The target is an AsnC family transcriptional regulator from Variovorax, which may be represented here by a single domain.

Target sequence: MSTDALAFCLDLGRAHASLTLKLDDDLGAFHGLNFADFTLLYMLLRAEQGRMPMVELARTLGLSMSALIRKMVLLEKTGLAERVEGSGNDTRRHAALRSGGRQLVRDAVTTVEAHCKEAVRCVDQRQLADAHELLRAL

Starting binder, 66 residues: SIEERFEKLFAVARRVGGEEGEKADDAAIDAYMYYLKVEGDPDALPEVEEVLEKKLRDMLARLLRR

Backbone model:
Amino acid sequence: MSTDALAFCLDLGRAHASLTLKLDDDLGAFHGLNFADFTLLYMLLRAEQGRMPMVELARTLGLSMSALIRKMVLLEKTGLAERVEGSGNDTRRHAALRSGGRQLVRDAVTTVEAHCKEAVRCVDQRQLADAHELLRAL
Amino acid sequence: SIEERFEKLFAVARRVGGEEGEKADDAAIDAYMYYLKVEGDPDALPEVEEVLEKKLRDMLARLLRR
């Protein structure tokens, strides 16, 4: 690709912002949720036993630790997630999904998937696979 | 700011690593949680700043010793 790196990064930022705006609208209207919180809860849903170290969650989500902690405080107040002590082989502080959060994410996944399908409706499968692999390498 | 200094503390704890870094990270989480609880009380903020500065100084000294 002859496109320079700056142009690519600016386009990536714009695409993410545009997608986020639309997802926030739908998640807000149907589930009382935003995409950032959905993403956090979804990571926990997929994590072993519904929990993962807070430092790894922050890294995976691209959040500072303080931003993650502030988000966790709000999610705890609404009963969707909680902080738990580590145990066994991993003593670090963990974030864990509560049953209410598990149900909310499961309900919201359908809405998010439908929107994502619509967002890429005109992208052929080869382009989508190539783009996905590129994003995973970043 | 207090936020920026907490972020530095988290970053230094990560760089120290190992059991000591992990304990420092957990302690920093607890300290930040306390800060969030009292951030609207000007009488409590000097205590938060004192604790934060001590933790940061201690972790920086450990990092430089490595």

All structures, contacts and binding outcomes below are computational estimates drawn from predicted interfaces; none has been measured.

## Variant 1: positions 22 and 32

The starting design serves as the first running best. This variant places histidine in place of Glu22 and histidine in place of Tyr32, both on the binder's second helix. Glu22 packs against the target's Arg92. Tyr32 lies against the target's Ser66 and Ile69 and hydrogen-bonds to its Arg70.

The pair is predicted to bind more weakly, so the starting design remains the running best. His22 still packs on Arg92, and His32 still covers Ser66 and Ile69, with a hydrogen bond to Ser66 replacing the one to Arg70. A likely reason is that histidine's smaller, more polar ring suits Ile69 less well than tyrosine's, though the two edits are not separated.

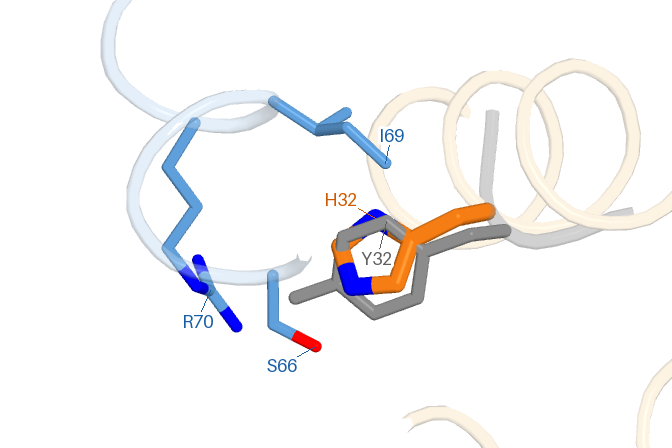
Histidine (orange) in place of Tyr32 (gray), with target residues Ser66, Ile69 and Arg70 in blue. Here and below, any dashes link polar atoms that lie close in one sampled model; the discussion ignores those that don't recur across predictions.

## Variant 2: positions 7 and 26

The edits are aspartate in place of Glu7, on the binder's first helix, and asparagine in place of Asp26, on its second. The Glu7 side chain hydrogen-bonds to both the backbone and the side chain of the target's Ser66. Asp26 packs on the target's Arg93 and hydrogen-bonds to its backbone.

Predicted binding is improved, and both edits are carried forward. Asp7 keeps both hydrogen bonds to Ser66. Asn26 keeps its bond to the Arg93 backbone, adds one to the backbone of Thr91, and packs on Arg92 as well as Arg93. The extra polar contacts of the neutral amide may account for the gain, but the shorter acid at position 7 could also contribute.

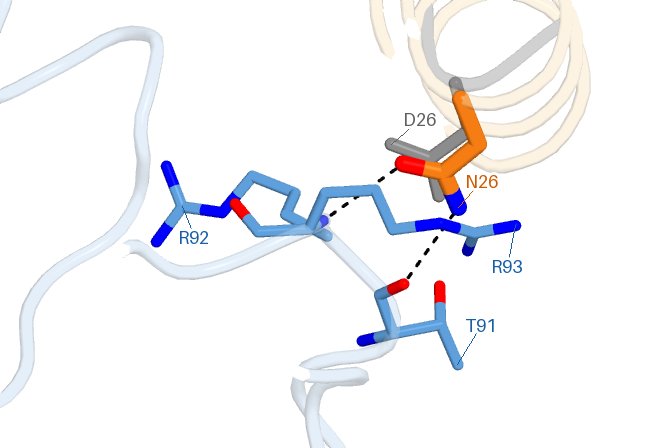
Asparagine in place of Asp26, near target residues Thr91, Arg92 and Arg93.

## Variant 3: position 32

A single edit puts arginine in place of Tyr32. In the running best, this tyrosine still packs on the target's Ser66 and Ile69 and hydrogen-bonds to Arg70.

The variant is predicted to bind far more weakly, and it is set aside. Arg32 still packs on Ile69 but no longer on Ser66, and its positive charge sits close to that of the target's Arg70. Elsewhere, the binder's Glu39 loses its salt bridge with Arg70, and Asp7 loses its hydrogen bond to the Ser66 backbone. Repulsion between like charges is the probable cause.

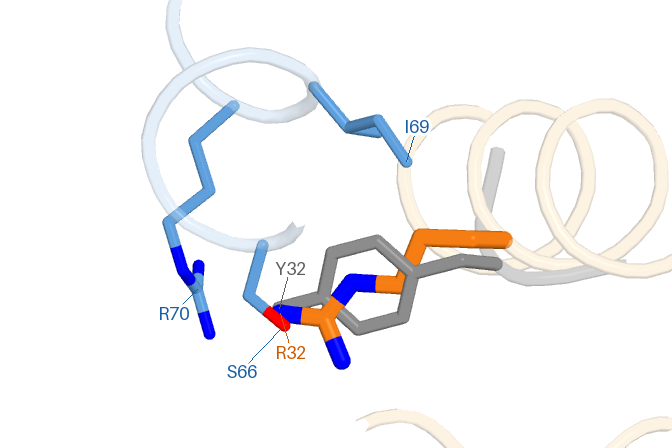
Arginine in place of Tyr32, near target residues Ser66, Ile69 and Arg70.

## Variant 4: positions 29 and 32

Here arginine stands in place of Ile29 and histidine in place of Tyr32. Ile29, on the second helix, packs into a largely nonpolar area formed by the target's Met54, Met65 and Ile69, with Arg93 at its edge. Tyr32 has the contacts described above.

This pair is expected to reduce affinity greatly, leaving the running best unchanged. The model gives no dependable placement for the variant, so its new contacts cannot be read. A charged side chain is probably a poor substitute for isoleucine against this greasy surface, but the share of each edit is unknown.

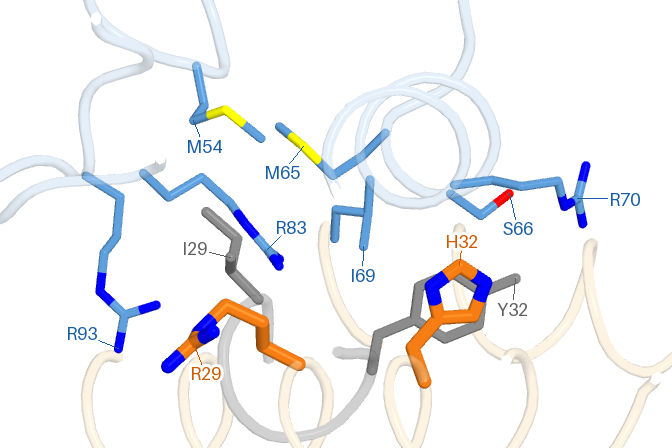
Arginine in place of Ile29 and histidine in place of Tyr32, with target residues Met54, Met65, Ser66, Ile69, Arg70, Arg83 and Arg93.

## Variant 5: positions 26 and 33

The edits are tryptophan in place of Asn26 and lysine in place of Met33. Asn26 makes the hydrogen bonds to the Thr91 and Arg93 backbones and packs on Arg92 and Arg93. Met33, also on the second helix, packs on the target's Ile69, Val73 and Arg83.

Predicted binding is sharply reduced, and neither edit is kept. Once more the binder's position is too uncertain for its contacts to be interpreted. Lysine would bring a positive charge to a site that borders Arg83, which may be part of the problem; tryptophan's effect cannot be told apart from it.

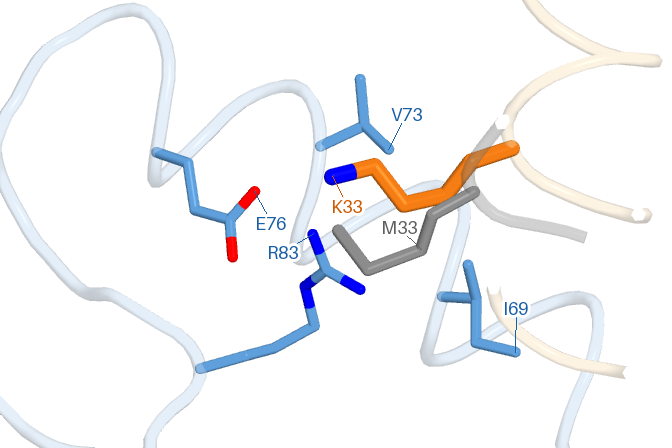
Lysine in place of Met33, near target residues Ile69, Val73, Glu76 and Arg83.

## Variant 6: position 7

Phenylalanine in place of Asp7 is the only edit. Asp7 holds the target's Ser66 through hydrogen bonds to its backbone and side chain.

The variant is predicted to bind far more weakly, and Asp7 stays. Phe7 packs on the target's Ser64 instead, and both hydrogen bonds to Ser66 are gone. Glu22 and Glu39 of the binder also lose polar contacts with Thr91 and Arg70, while the binder's Lys37 gains a salt bridge with Glu76. The likeliest reason is that a nonpolar ring cannot replace the acid's hydrogen bonds.

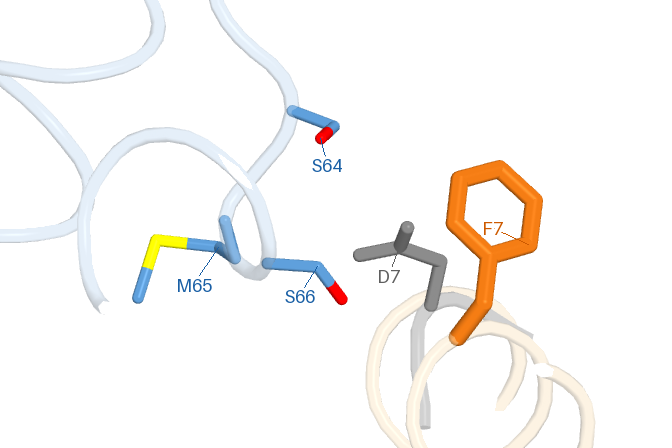
Phenylalanine in place of Asp7, near target residues Ser64, Met65 and Ser66.

## Variant 7: positions 11 and 32

Serine takes the place of Ala11, and phenylalanine the place of Tyr32. Ala11, on the first helix, has no steady contact with the target. Tyr32 packs on Ser66 and Ile69 and hydrogen-bonds to Arg70.

This variant is expected to enhance affinity and becomes the running best, with both edits carried forward. Ser11 makes no steady target contact either. Phe32 retains the packing on Ser66 and Ile69 but gives up the bond to Arg70, and Glu22 loses its hydrogen bond to Thr91. A fully nonpolar ring may suit Ile69 better, although the contact list shows only losses and the serine's part is untested.

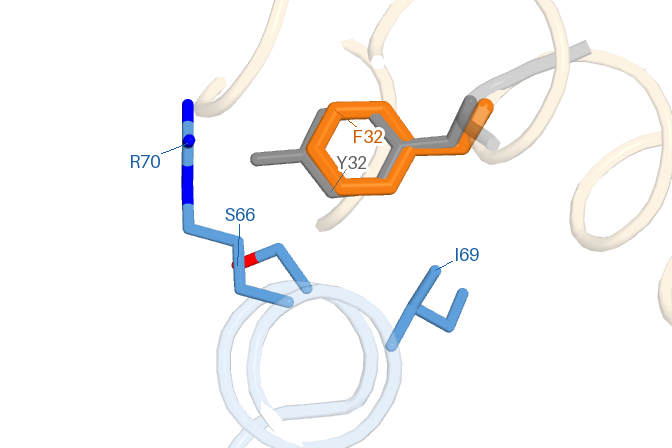
Phenylalanine in place of Tyr32, near target residues Ser66, Ile69 and Arg70.

## Variant 8: positions 3 and 39

The edits are threonine in place of Glu3, on the first helix, and tryptophan in place of Glu39, in a loop. Both glutamates form salt bridges with the target's Arg70.

Predicted binding is reduced, and both glutamates remain. Thr3 makes a hydrogen bond to Arg70, while Trp39 finds no steady partner on the target. Lys37 of the binder gains a salt bridge with Glu76 and packing on Val73, evidently without making up the difference. Losing two negative charges around Arg70 is a plausible explanation for the pair.

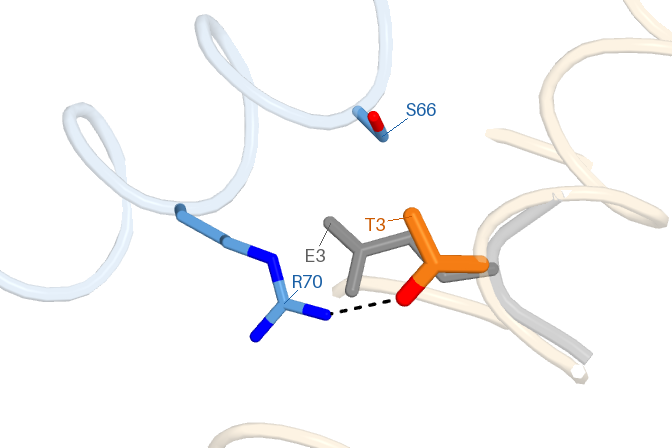
Threonine in place of Glu3, near target residues Ser66 and Arg70.

## Variant 9: position 3

Aspartate in place of Glu3 is tested alone. Glu3 pairs with the target's Arg70 through a salt bridge.

Predicted binding is essentially unchanged, and the running best keeps Glu3. Asp3 preserves the salt bridge and also packs on Ser66. The retained negative charge probably explains why so little changes.

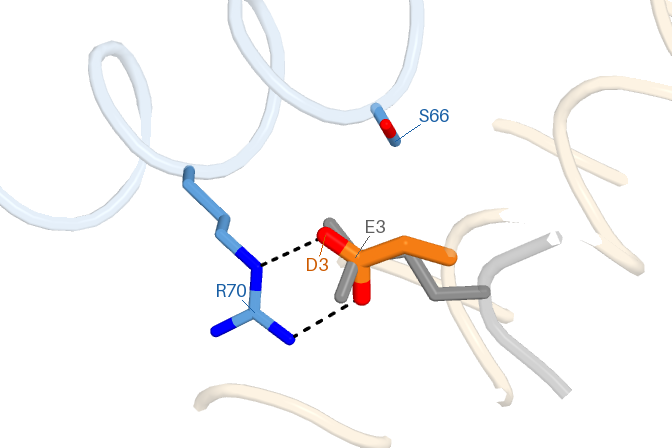
Aspartate in place of Glu3, near target residues Ser66 and Arg70.

## Variant 10: position 25

Histidine goes in place of Asp25, on the second helix. Asp25 makes only slight contact with the target's Val55 and Met65.

The edit is predicted to bind more tightly, and it joins the running best. His25 packs properly on Val55 and Met65. The binder's Arg14 now packs on Val55 too, and Glu22 regains its hydrogen bond to Thr91, while Leu36 loses contact with Val73. The larger histidine ring probably covers these nonpolar neighbors better than a small charged acid.

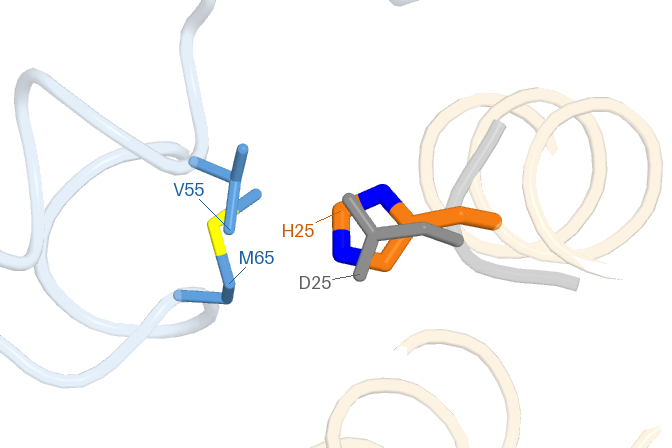
Histidine in place of Asp25, near target residues Val55 and Met65.

## Variant 11: positions 30 and 33

Tryptophan replaces Asp30 and tyrosine replaces Met33. Asp30, on the second helix, forms a salt bridge with the target's Arg93; Met33 packs on Ile69, Val73 and Arg83.

The pair is predicted to bind far more weakly and is not kept. Trp30 has no steady target contact, and Asn26 no longer packs on Arg93. Tyr33 keeps the methionine's contacts and adds packing and a hydrogen bond to Glu76. The lost charge pairing with Arg93 is the more visible deficit, but a cost from tyrosine cannot be excluded.

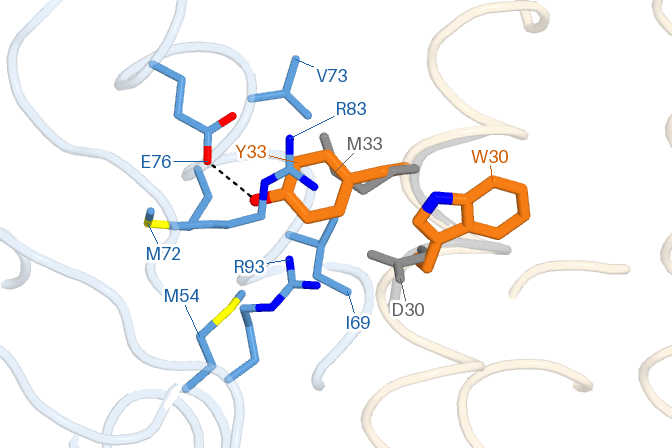
Tyrosine in place of Met33 and tryptophan in place of Asp30, with target residues Met54, Ile69, Met72, Val73, Glu76, Arg83 and Arg93.

## Variant 12: positions 22 and 26

The edits are isoleucine in place of Glu22 and phenylalanine in place of Asn26. Glu22 packs on the target's Arg92 and hydrogen-bonds to Thr91, though it also lies near the like-charged Asp90. Asn26 holds the backbones of Thr91 and Arg93 and packs on Arg92 and Arg93.

Affinity is expected to fall steeply, so the running best stands. No trustworthy placement emerges, and the new contacts remain unknown. Both replacements lack polar side-chain groups, so the hydrogen bonds to this loop could not be kept; which loss matters more is unresolved.

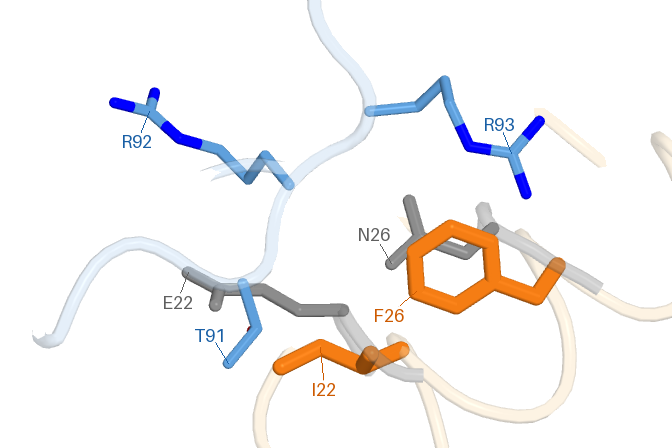
Phenylalanine in place of Asn26 and isoleucine in place of Glu22, near target residues Thr91, Arg92 and Arg93.

## Variant 13: positions 7 and 32

Arginine is placed in place of Asp7 and methionine in place of Phe32. Asp7 makes its two hydrogen bonds to Ser66, and Phe32 packs on Ser66 and Ile69.

The variant is predicted to bind much more weakly, and both original residues stay. Its pose is too uncertain to yield contacts. Swapping the acid for a positively charged side chain may be harmful at Ser66, but methionine's contribution is not isolated.

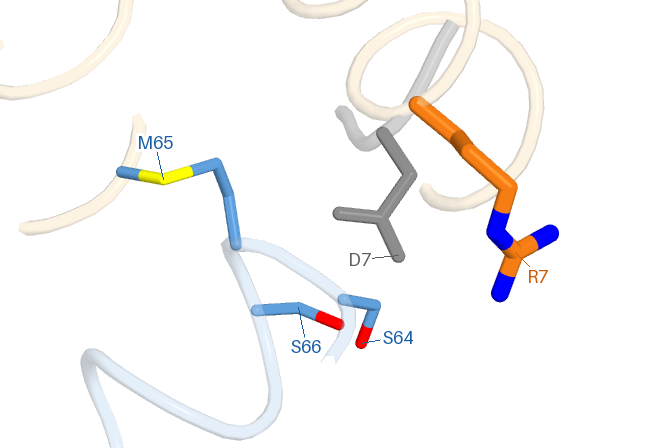
Arginine in place of Asp7, with the variant laid onto the earlier design's pose, near target residues Ser64, Met65 and Ser66.

## Variant 14: position 60

Lysine in place of Leu60 is a lone edit on the binder's third helix, where leucine has no steady contact with the target.

Predicted binding stays about the same, and the edit is not carried forward. Lys60 makes no steady target contact either. Ile29 no longer packs on Met54, with no clear consequence. Position 60's lack of contact with the target fits the small effect.

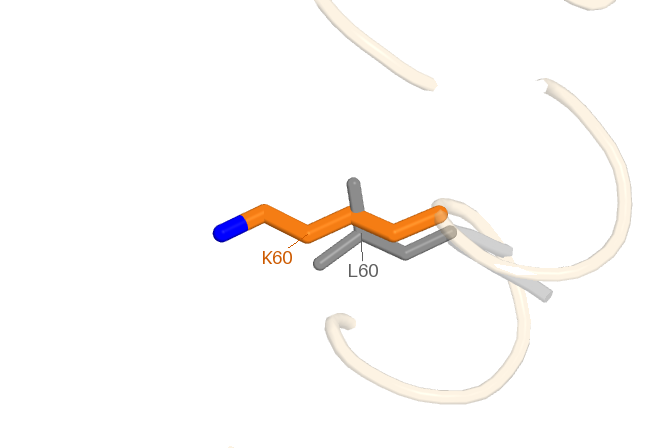
Lysine in place of Leu60, with no target residue close enough to be drawn.

## Variant 15: positions 7 and 29

Leucine is introduced twice, in place of Asp7 and in place of Ile29. Asp7 hydrogen-bonds to Ser66; Ile29 packs on Met54, Met65, Ile69 and Arg93.

Predicted binding is greatly reduced, and neither leucine is retained. The model does not settle on a reliable pose. Leucine at position 7 cannot make the acid's side-chain hydrogen bonds, a likely source of loss. Whether leucine is tolerated at position 29 remains open.

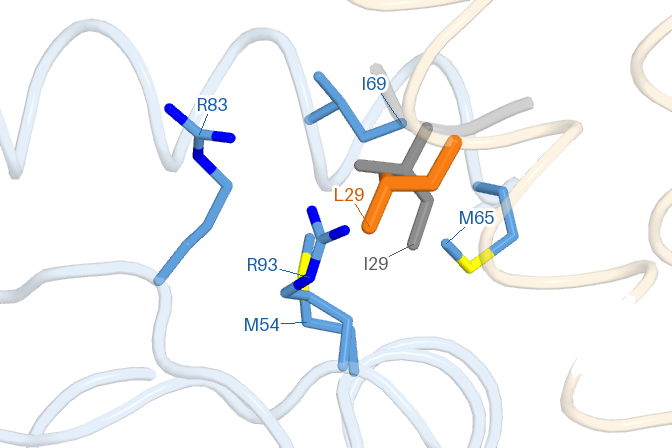
Leucine in place of Ile29, with the variant laid onto the earlier design's pose, near target residues Met54, Met65, Ile69, Arg83 and Arg93.

## Variant 16: positions 26 and 32

This variant has arginine in place of Asn26 and tyrosine in place of Phe32. Asn26 bonds to the Thr91 and Arg93 backbones and packs on Arg92 and Arg93, while Phe32 packs on Ser66 and Ile69.

It is predicted to bind far more weakly, and the running best is unchanged. Arg26 hydrogen-bonds to Thr91 but loses the bond to the Arg93 backbone and brings its positive charge close to Arg93. Tyr32 keeps the ring packing and recovers the hydrogen bond to Arg70. Charge repulsion at position 26 is the likelier cause, though the edits were made together.

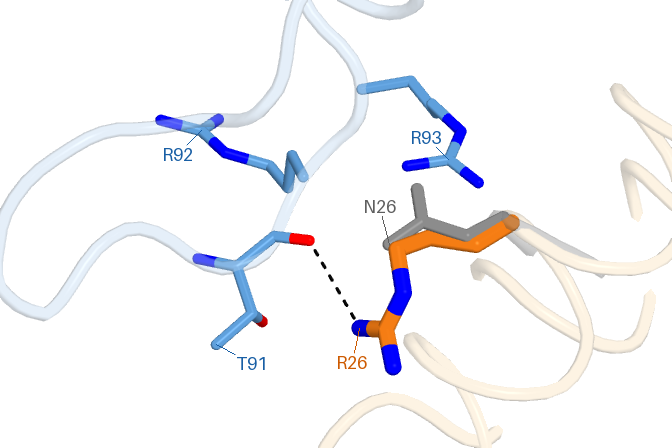
Arginine in place of Asn26, near target residues Thr91, Arg92 and Arg93.

## The final design

The overall best is the design reached at Variant 10. It differs from the start by aspartate at position 7, serine at 11, histidine at 25, asparagine at 26 and phenylalanine at 32, and is predicted to bind far more tightly than the starting design.

Final binder: SIEERFDKLFSVARRVGGEEGEKAHNAAIDAFMYYLKVEGDPDALPEVEEVLEKKLRDMLARLLRR

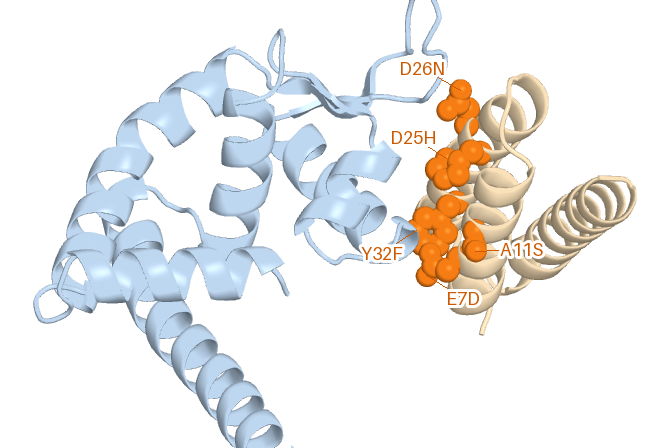
The whole final complex, with the target pale blue, the binder pale orange, and the side chains that differ from the start shown as orange spheres.

## What this target wants from a binder

The predictions favor a binder whose first two helices combine nonpolar packing with well-placed acids. Position 32 favors an aromatic ring over the target's Ile69: phenylalanine appears in the best design, and arginine is clearly disfavored beside Arg70. Position 29 offers isoleucine to Met54, Met65 and Ile69, and position 33 offers methionine to Ile69 and Val73. Their replacements were tried only in losing pairs, so those preferences are less certain. At position 25, histidine is favored over aspartate against Val55 and Met65.

Position 7 calls for a short acid that can hydrogen-bond to Ser66; phenylalanine alone is strongly disfavored there. Near Arg70, position 3 accepts either acid, and position 39 probably benefits from its glutamate. Aspartate at position 30 likewise appears useful for pairing with Arg93. At position 26, asparagine reaches the Thr91 and Arg93 backbones, while large aromatics and arginine appear only in variants with much weaker predicted binding.

The main things to avoid are added positive charge beside the target's arginines and the loss of side chains that hydrogen-bond to Ser66 or the Thr91–Arg93 loop.